Side-chain changes in a minibinder against a Corynebacterium DUF2795 domain-containing protein

A surface crowded with carboxylates is a demanding place to bind. Aspartate and glutamate are well hydrated, so a binder that covers them must offer polar partners in place of water while also fitting the nonpolar side chains between them. The target here, a DUF2795 domain-containing protein from Corynebacterium, presents such a surface to a helical minibinder of 94 residues. All structures described, and every gain, loss or neutral effect, are computational estimates rather than measurements.

Target sequence: MTDVYQEYEWLDAVLPPSVYRDVAEQDYAAGEPESAIANLLEDALEEGAVTPEIVQRLKREYSSDPFIGPVIEICERKLAAGELS

Starting binder sequence: MSEHFEERKREKEEILKKLGPKGALKYLLKIQEKIVKRAYKNGLRRAEVYFEWLKKKTKNPKAVEKAKEEAIELMKKAYEEAIKTVKALQKAVQ

Here is the predicted structure of the unmutated complex.
Amino acid sequence: MTDVYQEYEWLDAVLPPSVYRDVAEQDYAAGEPESAIANLLEDALEEGAVTPEIVQRLKREYSSDPFIGPVIEICERKLAAGELS
Amino acid sequence: MSEHFEERKREKEEILKKLGPKGALKYLLKIQEKIVKRAYKNGLRRAEVYFEWLKKKTKNPKAVEKAKEEAIELMKKAYEEAIKTVKALQKAVQ
């Protein structure tokens, strides 16, 4: 099981520099890594940077998280609609 | 931390250096304004999905809908207070 802070750091590392980070970094610094992941993933959606591989990894351990789970569902709806790569 | 993080930090520091104290404060308040607005937008979208899911799991969807309306109103109030504060500080530093 990956530590949630390590999961955030992985997500930050795989997303392109164009994705807005300031909301997520504020949450991370405040000790709220689940919210940080959720916001980073939403801001990645704004740039079209979410891949199926990102969604599949997050689903393994975070689909029931009250912050991250809803964003995973948003990503899955967009993938099903052909709106993500 | 990634190379993207180090690059972002370096770019921000260079911007702040060029602006001087008053310009740096104005720049940081612009950043805070954007944070407040995006956090609110993101939170509303998450809340909509979360309460939609919860309504499917409950025997009392009317109570969940009412809870959703209350949560959204609280988020709106918090947003309005935060944005009012940022705007007041922006005016004070003009």

In the starting model, the binder's first helix places Arg8 between target Asp12 and Glu25. Its second helix supplies most of the interface: binder Arg38, Lys41, Arg45 and Arg46 face the target's acidic cluster of Glu42, Asp43 and Glu46, flanked by nonpolar contacts from binder Ile35, Val49 and Tyr50. Each round mutates the best design so far and is compared with it.

1. R45W, in the binder's second helix, ranks far lower than the starting design. Binder Arg45 forms salt bridges with target Glu42 and Glu46 and rests against target Ile74. The tryptophan variant cannot be placed reliably on the target, so its contacts are unknown. One possibility is that a rigid indole does not fit where a flexible chain does.

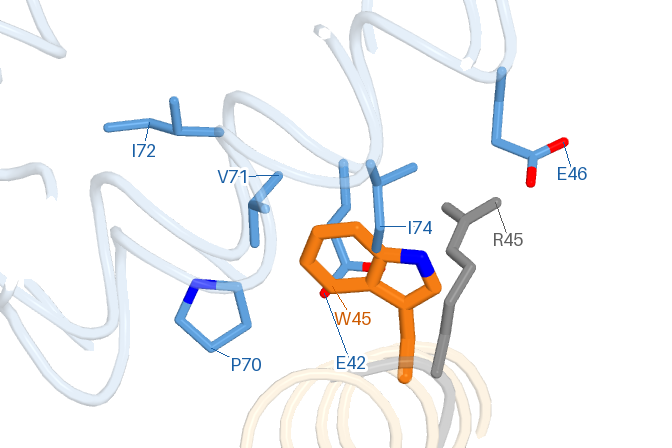
R45W is overlaid on the earlier design's pose near target Glu42, Glu46 and Ile74, with the old side chain gray, the new one orange and target residues blue. Only one of the repeated predictions is pictured each time, with dashes for its possible hydrogen bonds; the text counts only contacts that most of the models share.

2. R45L is predicted to improve binding and is carried forward. Binder Leu45 gives up both salt bridges but keeps the contact with target Ile74, and binder Trp53 gains contacts with target Gly69 and Pro70. The charge at binder position 45 therefore appears dispensable, perhaps because those salt bridges do little more than repay the cost of displacing water.

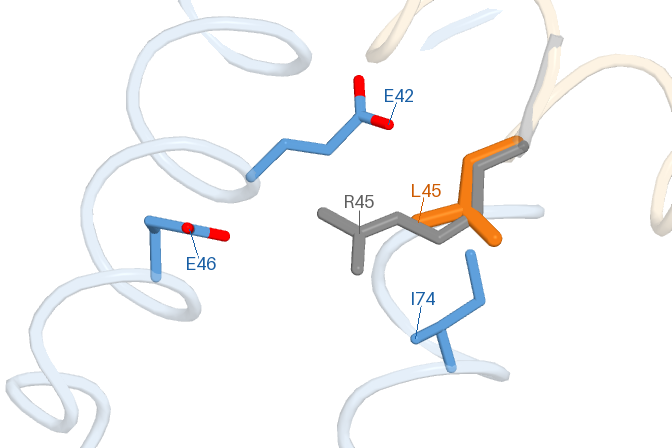
R45L is shown with target Glu42, Glu46 and Ile74.

3. L45Y is predicted to be very harmful. Leucine lies against target Ile74, whereas tyrosine leaves the complex without a dependable arrangement. Two aromatic residues have now fared poorly at this binder position, which suggests too little room for a large ring.

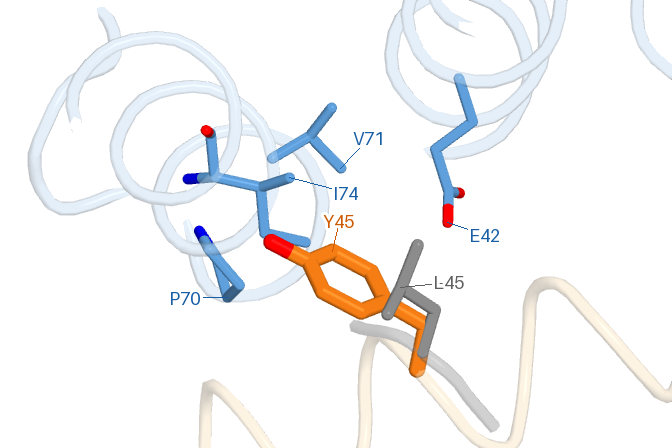
L45Y is overlaid on the earlier pose beside target Glu42, Pro70, Val71 and Ile74.

4. With H4R and W53Y together, predicted affinity is much lower. In the first helix, binder His4 only grazes target Ala13 and Pro17, while arginine adds a salt bridge to target Asp12. In the second, binder Trp53 covers target Gly69 and Pro70 and hydrogen-bonds to target Glu73, but tyrosine makes no lasting contact. The binder also moves on the target. Losing the indole is a plausible cause, although neither mutation is isolated.

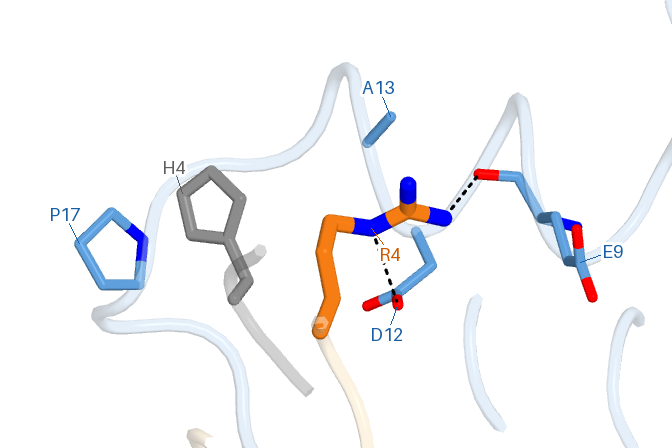
H4R is shown with target Glu9, Asp12, Ala13 and Pro17.

5. R8Y, in the first helix, ranks far lower. Binder Arg8 pairs with target Asp12 and Glu25 despite the nearby positive charge of target Arg21. Tyrosine lies along target Arg21, Asp22 and Glu25 and hydrogen-bonds to that aspartate, but the binder is displaced and its Ile35 leaves target Asp22 and Val23. A cation spanning two carboxylates probably helps set the binder's orientation.

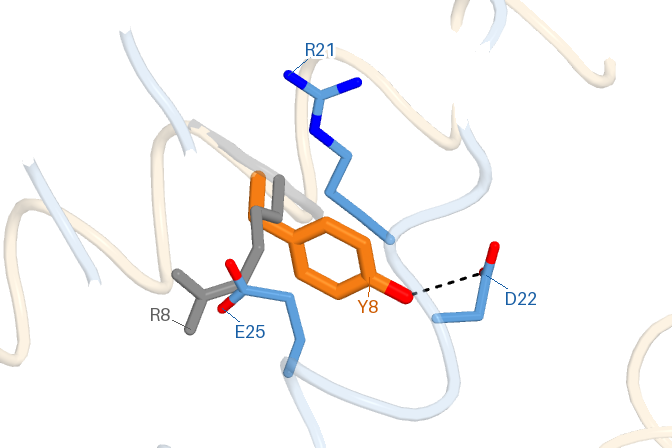
R8Y is shown with target Arg21, Asp22 and Glu25, the old binder being overlaid on the new pose.

6. R46Y is predicted to impair binding severely. From the second helix, binder Arg46 touches target Ala38 and Val71, hydrogen-bonds to target Asn39 and forms a salt bridge with target Glu42. The variant yields no trustworthy complex. Arginine's hydrocarbon stem and charged tip seem to suit this mixed surface in a way that a phenol cannot.

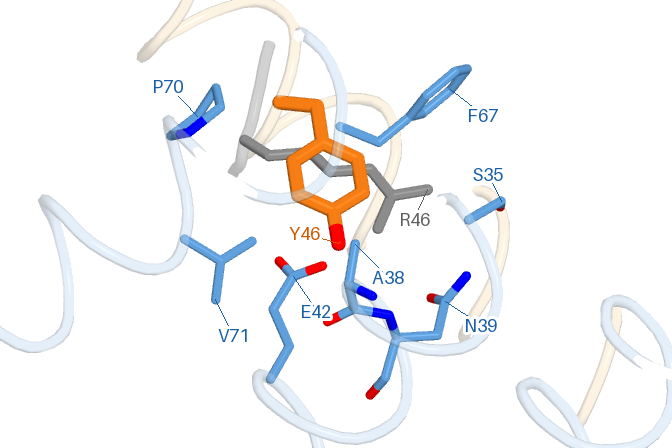
R46Y is overlaid on the earlier pose among target Ala38, Asn39, Glu42 and Val71.

7. The pair I35V and L45T ranks higher and gives the new best design so far. Binder Val35 keeps isoleucine's contacts with target Asp22 and Val23, adding one with target Gln26 and a backbone hydrogen bond to target Tyr20. Binder Gln32 gains a hydrogen bond to target Gln26. Where leucine rested on target Ile74, binder Thr45 only brushes that residue and target Glu42. Smaller side chains may let the second helix settle closer, but the gain cannot be assigned to either mutation.

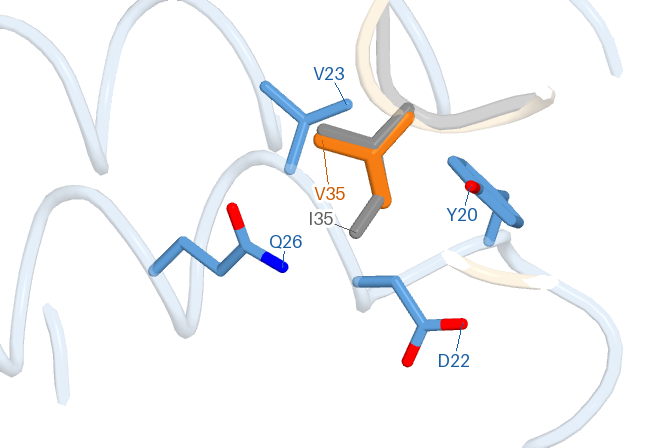
I35V is shown with target Tyr20, Asp22, Val23 and Gln26.

8. H4L with F5Y is predicted to be harmless but brings no gain, and neither is kept. Histidine and leucine at binder position 4 both scarcely reach the target, and either ring at position 5 leans on target Glu25. Binder Ser2 loses its hydrogen bond to target Asp12 at no evident cost.

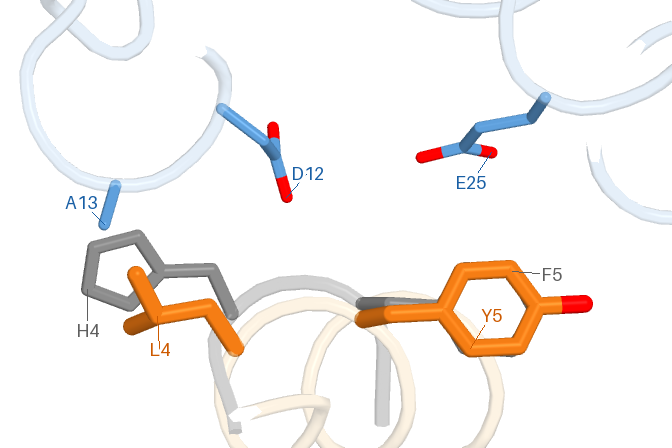
H4L and F5Y are shown with target Asp12, Ala13 and Glu25.

9. M1Q with F5Y leaves the ranking essentially unchanged. At the binder's N-terminus, glutamine takes over methionine's contact with target Tyr28, and binder Tyr5 again stands in for phenylalanine against target Glu25. The same partners are engaged, which fits the neutral result.

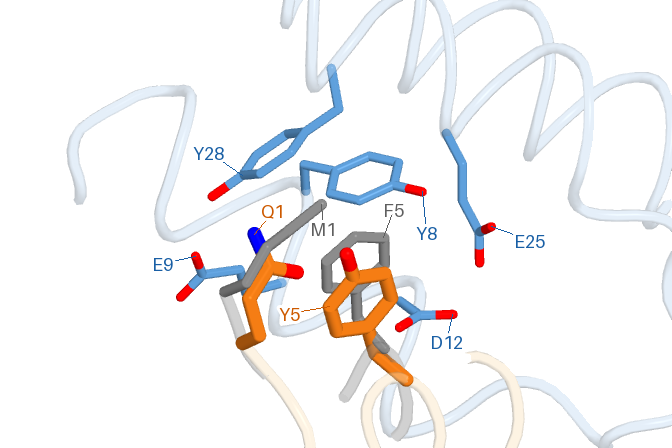
M1Q and F5Y are shown with target Tyr8, Glu9, Asp12, Glu25 and Tyr28.

10. Predicted affinity is far lower with R46I and K57A. Binder Ile46 meets only target Phe67, abandoning arginine's network around target Asn39 and Glu42, and the repositioned binder loses the bond from its Gln32 to target Gln26. Binder position 57 has no persistent target contact as lysine or alanine, so R46I is the likelier cause, though this round cannot separate them.

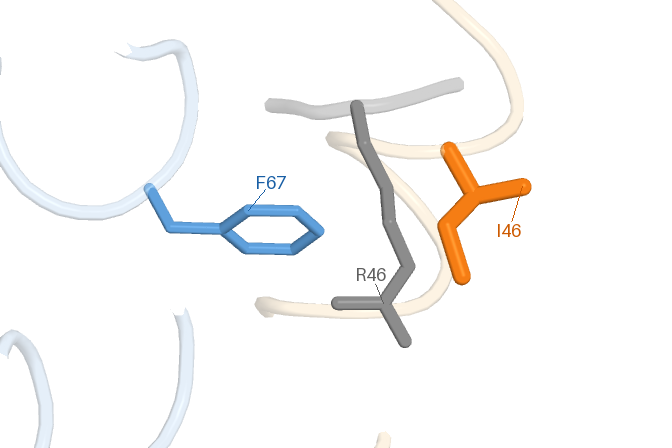
R46I is shown beside target Phe67, with the old binder overlaid on the new pose.

11. R46F ranks lower. The ring finds nonpolar partners in target Phe67, Pro70 and Val71, but cannot replace arginine's bonds to target Asn39 and Glu42. Elsewhere, binder Lys56 gains a salt bridge with target Glu73, and binder Tyr50 parts from target Pro66. The new packing may soften the loss. Tyrosine's larger penalty, seen in an earlier design, could reflect difficulty accommodating its hydroxyl.

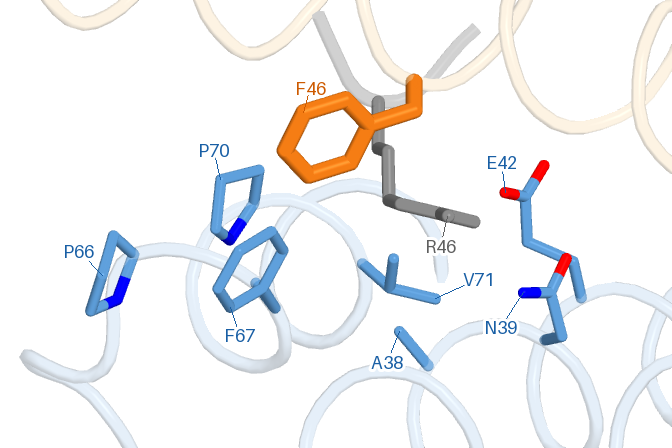
R46F is shown with target Asn39, Glu42, Phe67, Pro70 and Val71.

12. R46I alone is predicted to be very harmful. Isoleucine makes only glancing contact with target Phe67, and the binder again moves, separating its Gln32 from target Gln26 and its Val35 from target Asp22. This mutation thus suffices for a large loss without K57A, presumably because a short, branched chain supplies neither arginine's polar bonds nor phenylalanine's reach.

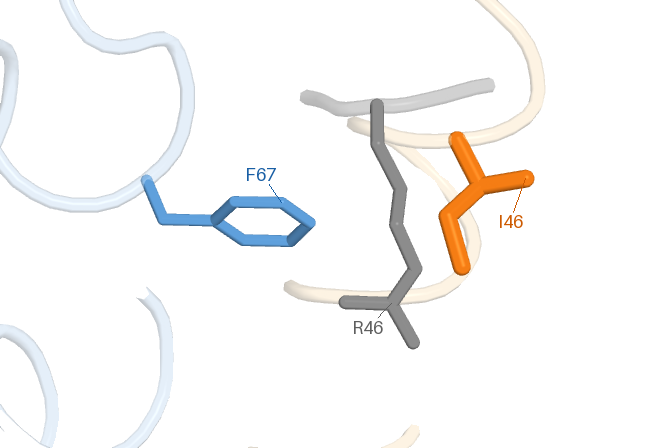
R46I appears next to target Phe67, with the old binder superimposed on the new pose.

13. M1Q alone is predicted to be neutral. Binder Met1 lies against target Tyr28, while glutamine only skims that residue and target Glu9. This terminal contact apparently contributes little.

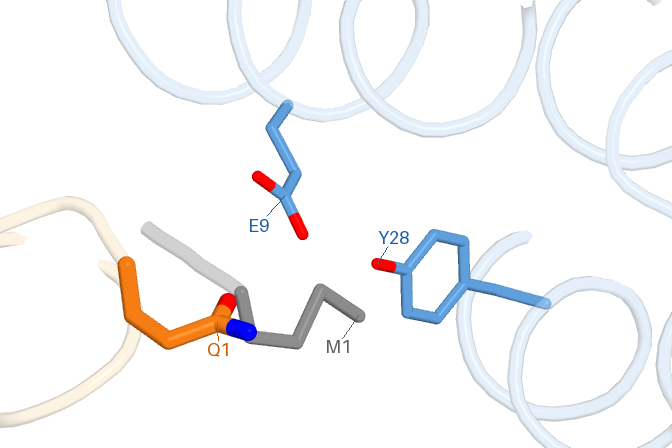
M1Q is shown with target Glu9 and Tyr28, the old binder being overlaid on the new pose.

14. F5Y alone ranks about level with the best design so far. Both rings contact target Glu25, and the added hydroxyl gains no hydrogen bond to the target, in agreement with the neutral pairs of rounds 8 and 9.

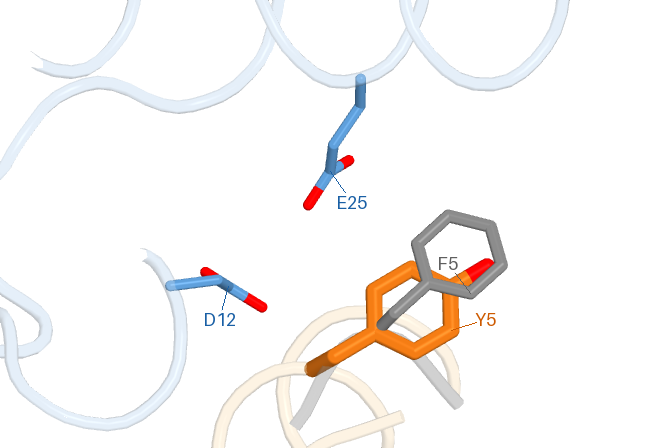
F5Y is shown with target Asp12 and Glu25.

15. Combining M1Q and R46I is predicted to impair binding greatly. Binder Gln1 loses methionine's hold on target Tyr28, and binder Ile46 again trades arginine's network for target Phe67. In the altered arrangement, binder Arg8 also loses its salt bridge with target Glu25. The single mutations in rounds 12 and 13 point to R46I as the cause.

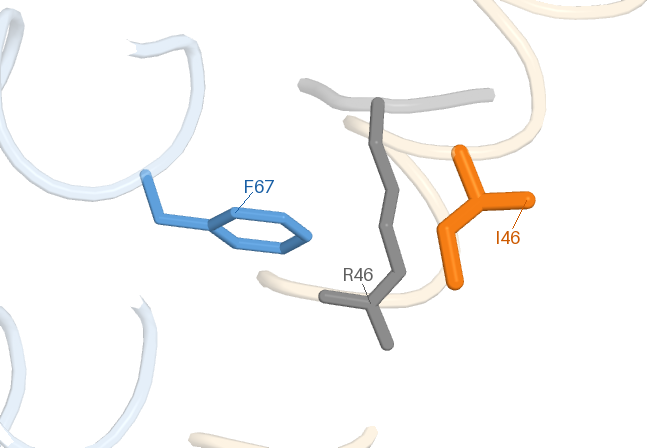
R46I is drawn with target Phe67, with the old binder placed on the new pose.

16. Q32A, in the second helix, ranks far lower. Alanine cannot make the side-chain hydrogen bond from binder Gln32 to target Gln26, and no reliable placement of the variant emerges. That bond may secure this part of the helix, but earlier designs dock without it, so the contact does not fully explain so large a loss.

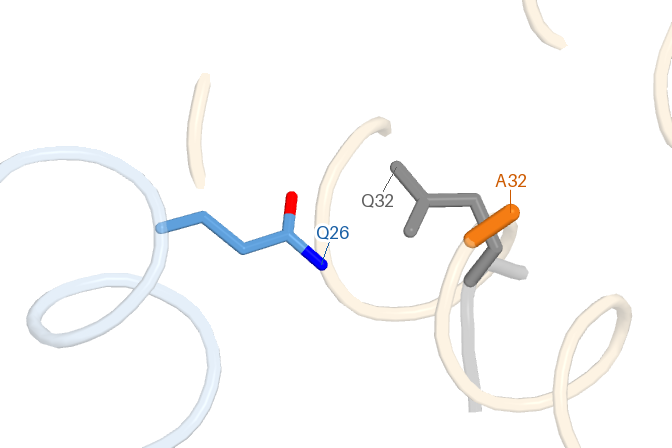
Q32A is overlaid on the earlier pose beside target Gln26.

17. M1Q with L54A is predicted to be harmless, without improving on the best design so far. Binder Gln1 exchanges methionine's contact with target Tyr28 for faint ones with target Glu9, Asp12 and Ala13. Position 54, in the binder's second helix, does not consistently meet the target as leucine or alanine, which probably explains its tolerance.

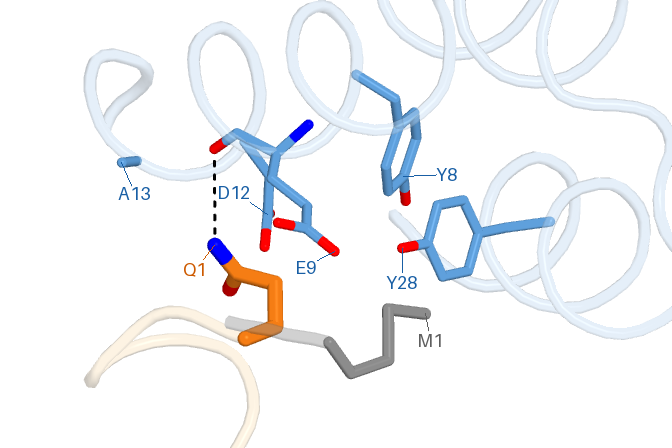
M1Q is shown with target Glu9, Asp12, Ala13 and Tyr28.

18. Predicted affinity is about the same with H4L and K34E, and the pair is not adopted. Binder position 4 stays at the fringe near target Ala13. In the second helix, binder Glu34 rests against target Tyr20 as lysine does, suggesting that this contact depends on the side chain's methylene groups more than its charge.

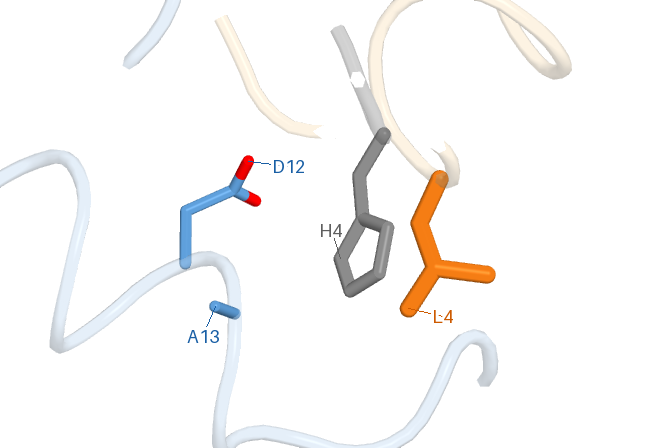
H4L is shown with target Asp12 and Ala13.

The best design overall comes from round 7 and differs from the start by I35V and R45T, the latter reached by way of leucine. It ranks far higher than the starting design, and its interface is predicted with confidence.

Final binder sequence: MSEHFEERKREKEEILKKLGPKGALKYLLKIQEKVVKRAYKNGLTRAEVYFEWLKKKTKNPKAVEKAKEEAIELMKKAYEEAIKTVKALQKAVQ

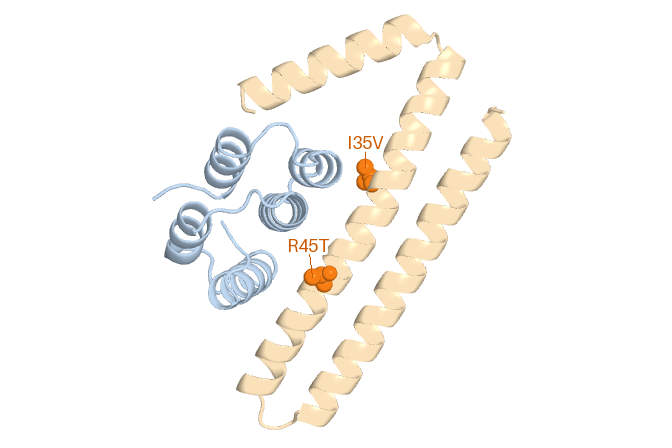
The whole final complex is shown with the target pale blue, the binder pale orange and the side chains changed by I35V and R45T as orange spheres.

The predictions favor a binder whose positive charges are precisely placed. Binder position 46 is best served by arginine, which joins polar bonds to target Asn39 and Glu42 with nonpolar contact at target Ala38 and Val71. Arginine is also favored at binder position 8, spanning target Asp12 and Glu25, and glutamine at binder position 32, facing target Gln26. Binder Trp53 over target Gly69 and Pro70 looks worth keeping, although its only replacement comes in a pair. Binder Arg38, Lys41 and Asn42 at the acidic cluster, and binder Val49 and Tyr50 around target Pro70, also carry the modelled interface but are untested by mutation.

Compact side chains are favored at binder positions 35 and 45, where valine and threonine together rank highest, while binder positions 1, 5, 34 and 54 tolerate the changes tried and position 4 accepts leucine. The predictions argue against large aromatic rings at binder position 45, uncharged replacements for binder Arg8 or Arg46, and trimming binder Gln32 to alanine. Even on this acidic target, they do not favor every salt bridge: leucine outranks arginine at binder position 45, while the arginine beside it outranks every substitute tried.